Minibinder design against a Pezizomycotina HPt domain

The target was an HPt (histidine phosphotransfer) domain-containing protein from the Pezizomycotina fungi, and its sequence may represent just one domain of that protein.

Target sequence: MDDDEEEREFSKSIVFGFFEQAEQTFEEMKEALDKSDLAALASLGHFLKGSSATLGLTKVKDSCERIQHFGQKKDESGTVDEPDAAVCLKRIRETLKEVKEQYQEVEGVLRKFYA

The binder was a minibinder of 74 residues.

Starting sequence: SKEELLEILYGMLEYLEEMFEETDDEEIRYYLTLAIEAAEKAIDGIEENGNEDGVESAFYARYKANKFIRRKRQ

This is the structural model for those sequences.
């Protein structure tokens, strides 16, 4: 078997697996927002932050970290309390829009690269 | 765009270098070094020649390093 072909197929499967996971996570975040579930949003943000970081998707990682912090009732830095849940939810809605845009840019680049 | 691929590769490099500094396991450091070198080669190829072929190798080397690290943790 050709090692270069195996390498391409493996790396492609890793990247495309992340796309499926990210899209599922975005849908779960939308559902959690509809339920005002800050704890779920923090967990989902933390989860996608980790997988984004390992692939080098720094903008997506940073936005997911902000979602995690807002879900923990913190400010964007994670160091100052934000006790108003409505403010936290509003910031998560804004950040989710932002991370979807960042994700779509990276998805386009990588799909074109692997086309 | 090549700028977006470079941004990804620099993010990957930052992650790999952080992992390298966080371990004292020589075998883990070896695999991280291979992934770091692959990422650096991919960056150089794009910046100097517009050659994106190294990106696949960078993702694969990073995957191998992570797989090895997870195996060692068991």
């Amino acid at each position: 078997m050709d090692d270069d072909e195996e390498e391409r197929e493996f790396s492609k499967s890793i990247v495309f697996g992340f796309f499926e996971q990210a899209e599922q996570t975005f849908e779960e975040m939308k559902e959690a927002l509809d339920k005002s579930d800050l704890a779920a949003l923090a967990s989902l943000g933390h989860f996608l932050k980790g997988s984004s970081a390992t692939l080098g998707l720094t903008k997506v990682k940073d936005s997911c970290e902000r979602i995690q912090h807002f879900g923990q009732k913190k400010d964007e830095s994670g160091t100052v309390d934000e006790p108003d849940a409505a403010v936290c939810l509003k910031r998560i809605r804004e950040t989710l829009k932002e991370v979807k845009e960042q994700y779509q840019e990276v998805e386009g680049v990588l799909r074109k690269f692997y086309a | 765009s090549k700028e977006e691929l470079l941004e990804i590769l620099y993010g990957m490099l930052e992650y790999l270098e952080e992992m390298f500094e966080e371990t004292d396991d020589e075998e883990i450091r070896y695999y991280l070094t291979l992934a770091i070198e692959a990422a650096e080669k991919a960056i150089d190829g794009i910046e100097e020649n517009g050659n994106e072929d190294g990106v696949e190798s960078a993702f694969y080397a990073r995957y191998k390093a992570n797989k090895f690290i997870r195996r060692k943790r068991q």

The site on the target was mostly helical and drew on three stretches of the chain: D4 to V15, A53 to T58 (including the loop residues G56 and L57), and E105 to Y114. All structures and outcomes here were computed, and none was measured in an experiment. Each mutant was made from, and compared with, the best design up to that point, called the baseline. The starting design, which was the initial baseline, could not be placed on the target with confidence.

1. Incorporating E7K and Y63R was predicted to reduce affinity. The mutations reversed a charge in the binder's helix 1 and exchanged an aromatic ring in helix 3 for a long cationic side chain. Neither baseline nor mutant had a reliable pose, so no contact explained the decline, and the two mutations could not be judged separately. Both were dropped.

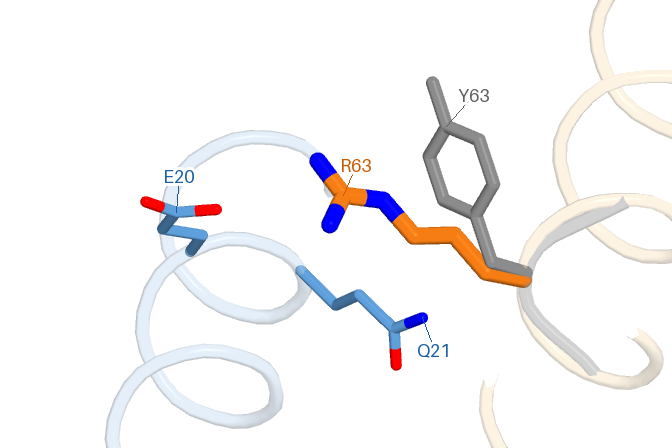
Y63R near target E20 and Q21, with the old binder laid onto the new pose; in the close-ups the old side chain is gray, the new one orange and the target's residues blue. Each close-up shows one of several predicted models, with close polar atoms joined by dashes; a bond that most other predictions lack is treated as absent in the text.

2. Put simply, I8L made the modelled binder stick to the target less tightly. Leucine is as large and as hydrophobic as isoleucine but branches one carbon farther from the backbone. Shape may therefore have mattered at this helix 1 position, although the uncertain placement of both designs left that a guess. The baseline kept I8.

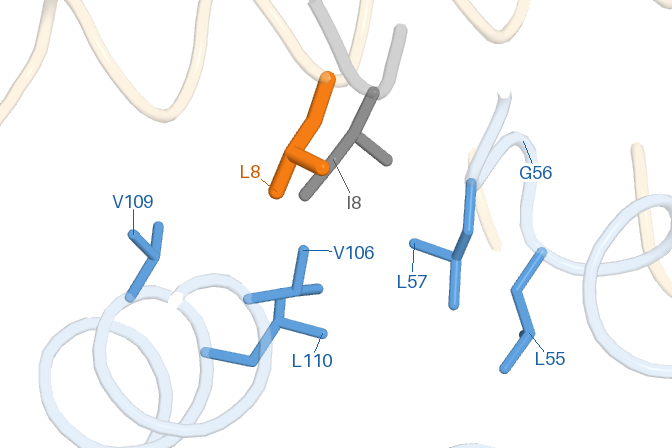
I8L, with target L55, G56, L57, V106, V109 and L110.

3. E52K weakened predicted binding. It turned an acidic residue in a binder loop into a basic one. The mutant found no settled position on the target, so the loss could not be traced to any particular charge pair, and E52 stayed.

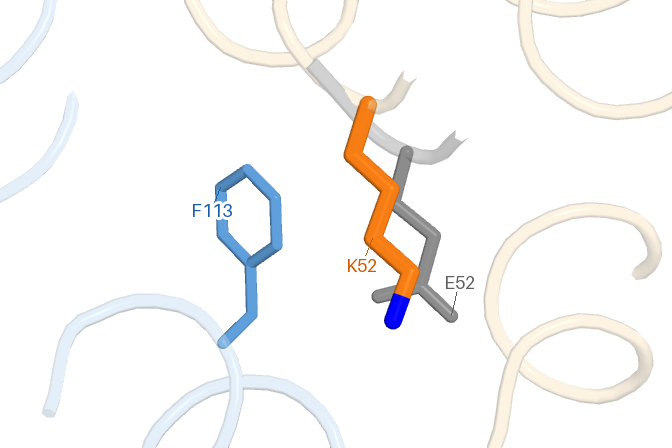
E52K, with target F113.

4. Introducing E7H and F59L lowered the computed affinity. The binder lost a negative charge in helix 1, and an aromatic ring in helix 3 gave way to a smaller aliphatic group. With docking still uncertain, neither change could be singled out, and the pair was discarded.

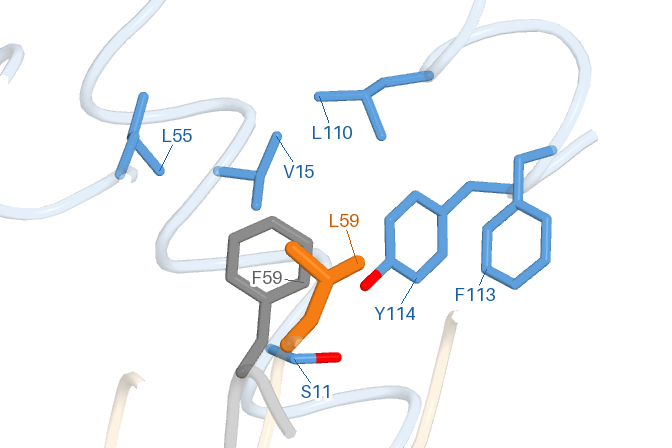
F59L, with target S11, V15, L55, L110, F113 and Y114.

5. With I8Q and M12N, the binder was expected to hold the target less tightly. Two hydrophobic residues, one turn apart on helix 1, became polar amides. Amides are costly to bury without hydrogen-bond partners, which may have counted against them, but there were no dependable contacts to confirm it. The baseline was unchanged.

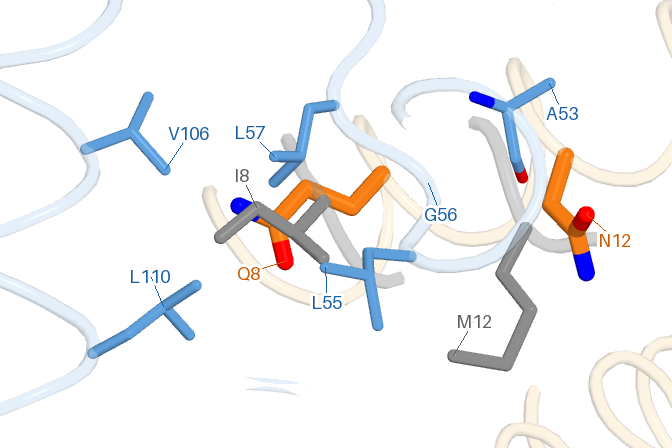
I8Q and M12N, with target A53, L55, G56, L57, V106 and L110.

6. F59K weakened binding in the prediction. Here binder position 59 changed alone, from a rigid nonpolar ring to a flexible charged chain. The loss of hydrophobic bulk was a plausible cause, though neither design was docked convincingly. F59 was retained.

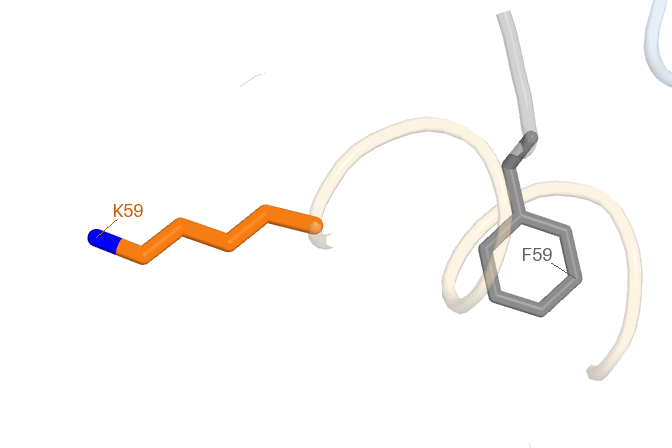
F59K, with the old binder laid onto the new pose and no target residue close enough to be drawn.

7. Incorporating I8A and F59V was predicted to reduce affinity. Both binder positions remained nonpolar but became smaller, hinting that hydrophobic character alone was not enough at one or both. The pose remained unresolved, and neither mutation was kept.

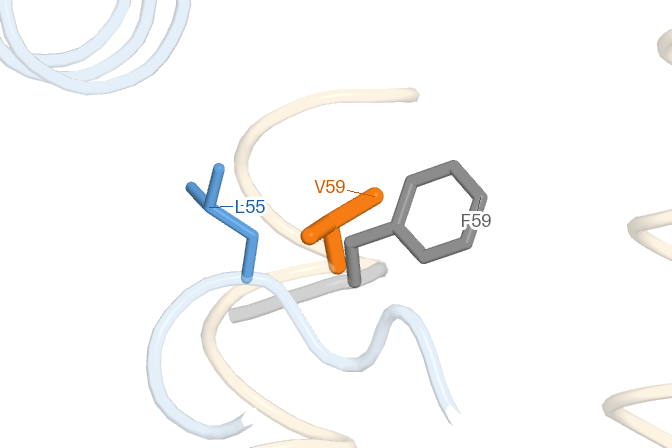
F59V near target L55, with the old binder laid onto the new pose.

8. In short, I8H loosened the binder's predicted grip. Histidine put a flat, polar ring in place of a branched hydrocarbon. No trustworthy contacts emerged, but the result agreed with the other mutants at position 8 in suggesting a preference for isoleucine, which stayed.

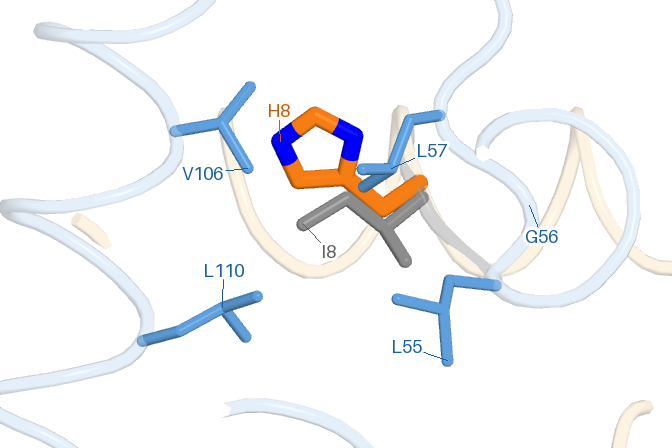
I8H, with target L55, G56, L57, V106 and L110.

9. F59R weakened the modelled binding. Arginine is large and has a planar tip, yet its charge makes it a poor stand-in for phenylalanine. Like the lysine mutant, it had no secure pose, so a need for a nonpolar ring here was only an inference. The baseline stood.

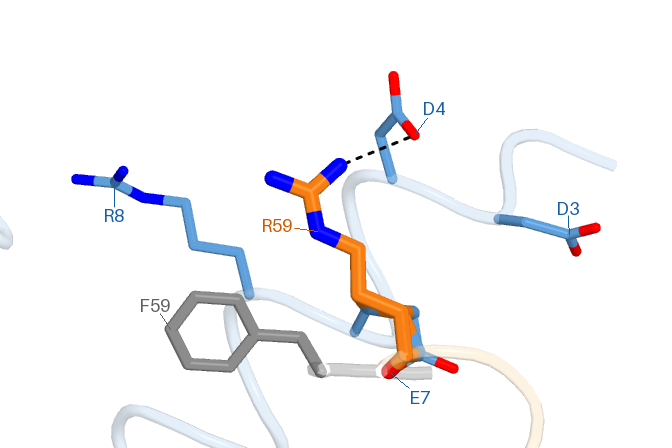
F59R near target D3, D4, E7 and R8, with the old binder laid onto the new pose.

10. Introducing E52R lowered the expected affinity. As with E52K, the charge of this binder loop residue was reversed. The two results suggested that a cation was unwelcome there, although no reliable structure showed why. The glutamate was kept.

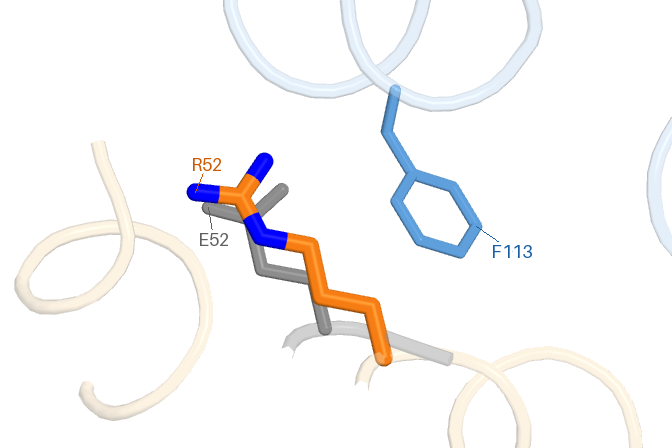
E52R, with target F113.

11. Put simply, S1W and E4N made the binder stick less tightly in the model. One added a bulky ring at the binder's N-terminus, and the other replaced an acid early in helix 1 with a shorter, neutral amide. The binder's placement stayed doubtful, leaving the result unexplained, and both were set aside.

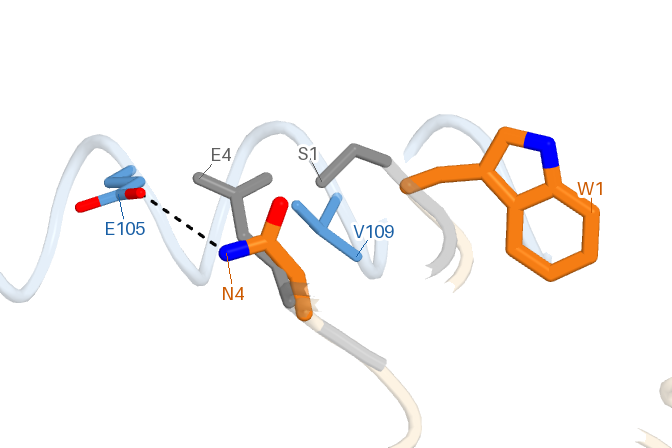
E4N and S1W, with target E105 and V109.

12. E4F weakened predicted binding. It removed a negative charge from the binder's helix 1 and supplied a large aromatic group. Extra hydrophobic area tends to help only where a matching surface receives it, and no believable pose showed such a fit. The mutation was not carried forward.

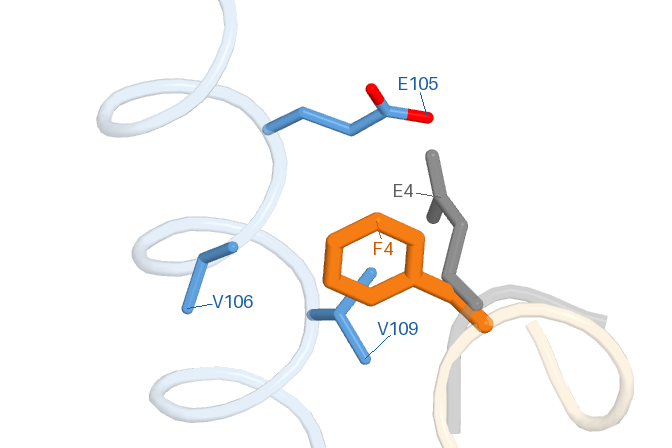
E4F, with target E105, V106 and V109.

13. Incorporating Y60I was predicted to boost affinity. With tyrosine at this helix 3 position, the binder had lacked a convincing pose. With isoleucine it had one, in which I60 rested against target E7, F10 and S11. The tyrosine may have been too bulky to let the helices approach, whereas a compact aliphatic group could sit beside the ring of F10. Elsewhere in this pose, binder Y63 met target F10 and I14, while helix 1 reached the other parts of the site. This mutant became the baseline.

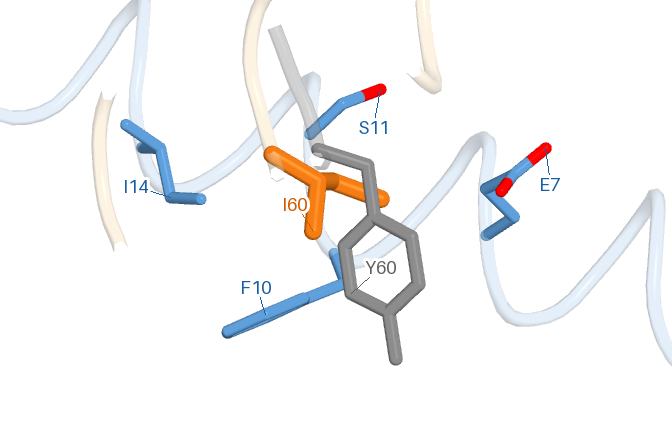
Y60I, with target E7, F10, S11 and I14.

14. With L5K and M12E, the binder was expected to stick far less tightly. In the baseline, binder L5 lay against target V109 and F113, and binder M12 covered target G56. After both helix 1 residues became charged, the complex could no longer be modelled with confidence. Burying charges against nonpolar side chains and a glycine would mean giving up their water for little return, which probably explained the large loss. The share of each mutation was unknown, and the Y60I design remained the baseline.

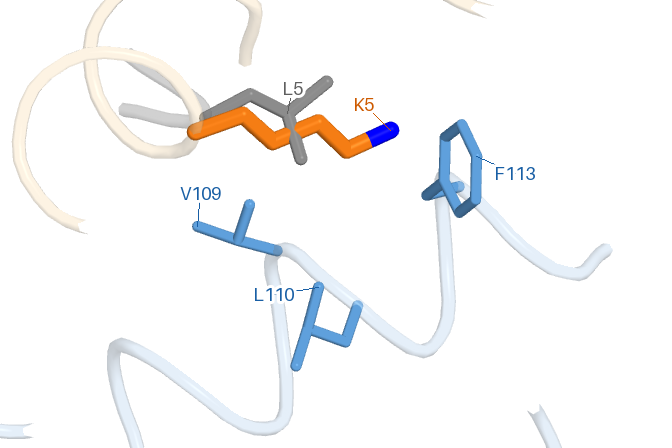
L5K near target V109, L110 and F113, with the mutant laid onto the earlier design's pose.

15. Y63F left predicted binding about the same. In the binder's helix 3, Y63 had leaned on target F10 and I14, and phenylalanine touched the same residues. Since the mutation removed only a hydroxyl group, the ring appeared to be what this hydrophobic patch needed. The baseline kept its tyrosine.

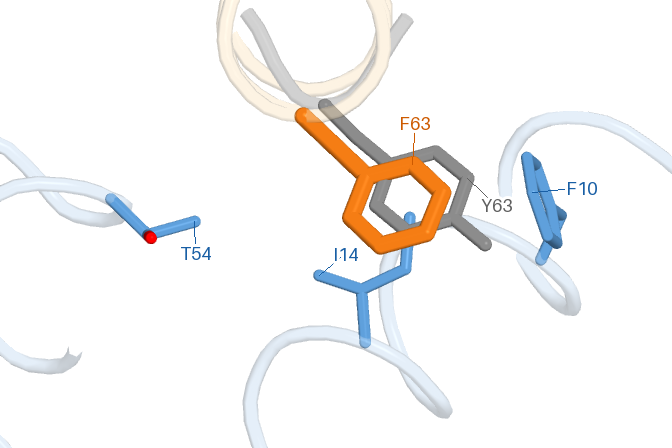
Y63F, with target F10, I14 and T54.

16. Incorporating E4T and L16A, both in helix 1, was predicted to boost affinity greatly. Binder position 4 touched target V109 before and after, while position 16 made no consistent contact with the target in either form. The contacts shifted elsewhere: binder Y15 and N66 both came to rest on target T54. Meanwhile, binder L5 lost touch with target F113, binder E7 lost its salt bridge to target K59, and binder R62 lost its hydrogen bond to the backbone of target A53. Threonine may have suited V109 better than a charged glutamate did, and the smaller alanine may have let the binder's helices settle differently. Neither mutation was tested alone, however, and the contacts did not fully explain so large a gain. Both were kept.

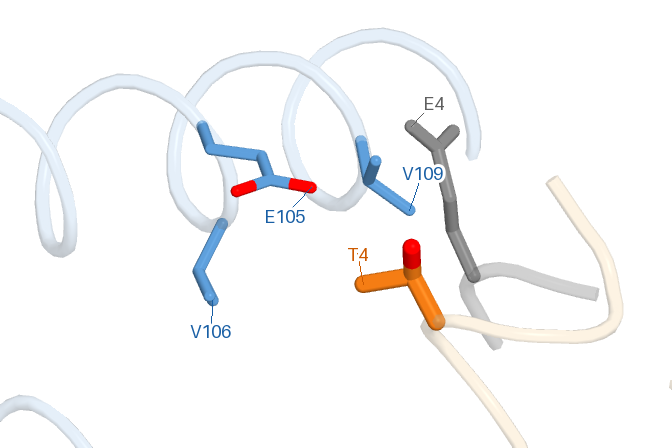
E4T, with target E105, V106 and V109.

The best design overall was mutant 16, which carried E4T, L16A and Y60I. It had a confidently modelled interface and was predicted to bind far better than the starting design.

Final sequence: SKETLLEILYGMLEYAEEMFEETDDEEIRYYLTLAIEAAEKAIDGIEENGNEDGVESAFIARYKANKFIRRKRQ

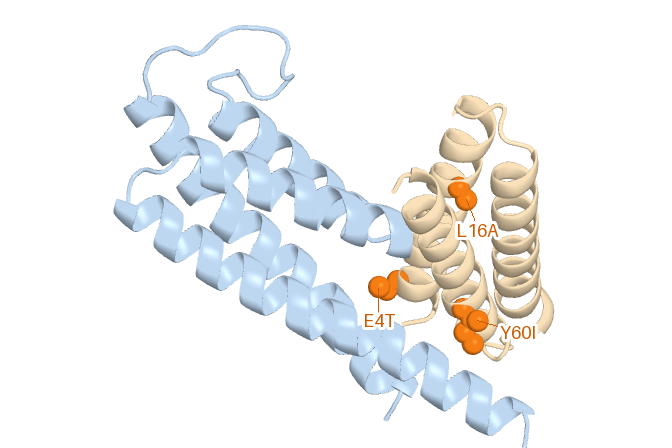
The whole final complex, with the target in pale blue, the binder in pale orange and the side chains that differ from the start as orange spheres.

The predictions favored a binder that laid two helices across a largely hydrophobic site. On helix 1, binder T4 and L5 met target V109, I8 nestled among target L57, V106 and L110, and M12 covered target L55 and G56. On helix 3, binder V55 touched target F113, F59 engaged target V15, L55 and L110, I60 sat against target E7, F10 and S11, and Y63 lay on target F10 and I14.

Polar side chains completed the modelled interface. Binder Y15, R62 and N66 gathered around target T54, and binder E52 rested on target F113. Binder S57 formed a hydrogen bond to target E7. Binder E56 made a salt bridge with target R8 and touched target S11, F113 and Y114, though it also lay near the like charge of target E7.

For this target, then, the predictions favored isoleucine over tyrosine at binder position 60, an aromatic ring with or without a hydroxyl at 63, and threonine at 4 together with alanine at 16. They favored keeping 5 and 12 nonpolar, and strongly disfavored charging the pair. More tentatively, because those mutants had no dependable pose, they favored isoleucine at 8 and phenylalanine at 59, and argued against a different shape or a polar group at 8, a positive charge at 52 or 59, and a bulky ring at 4.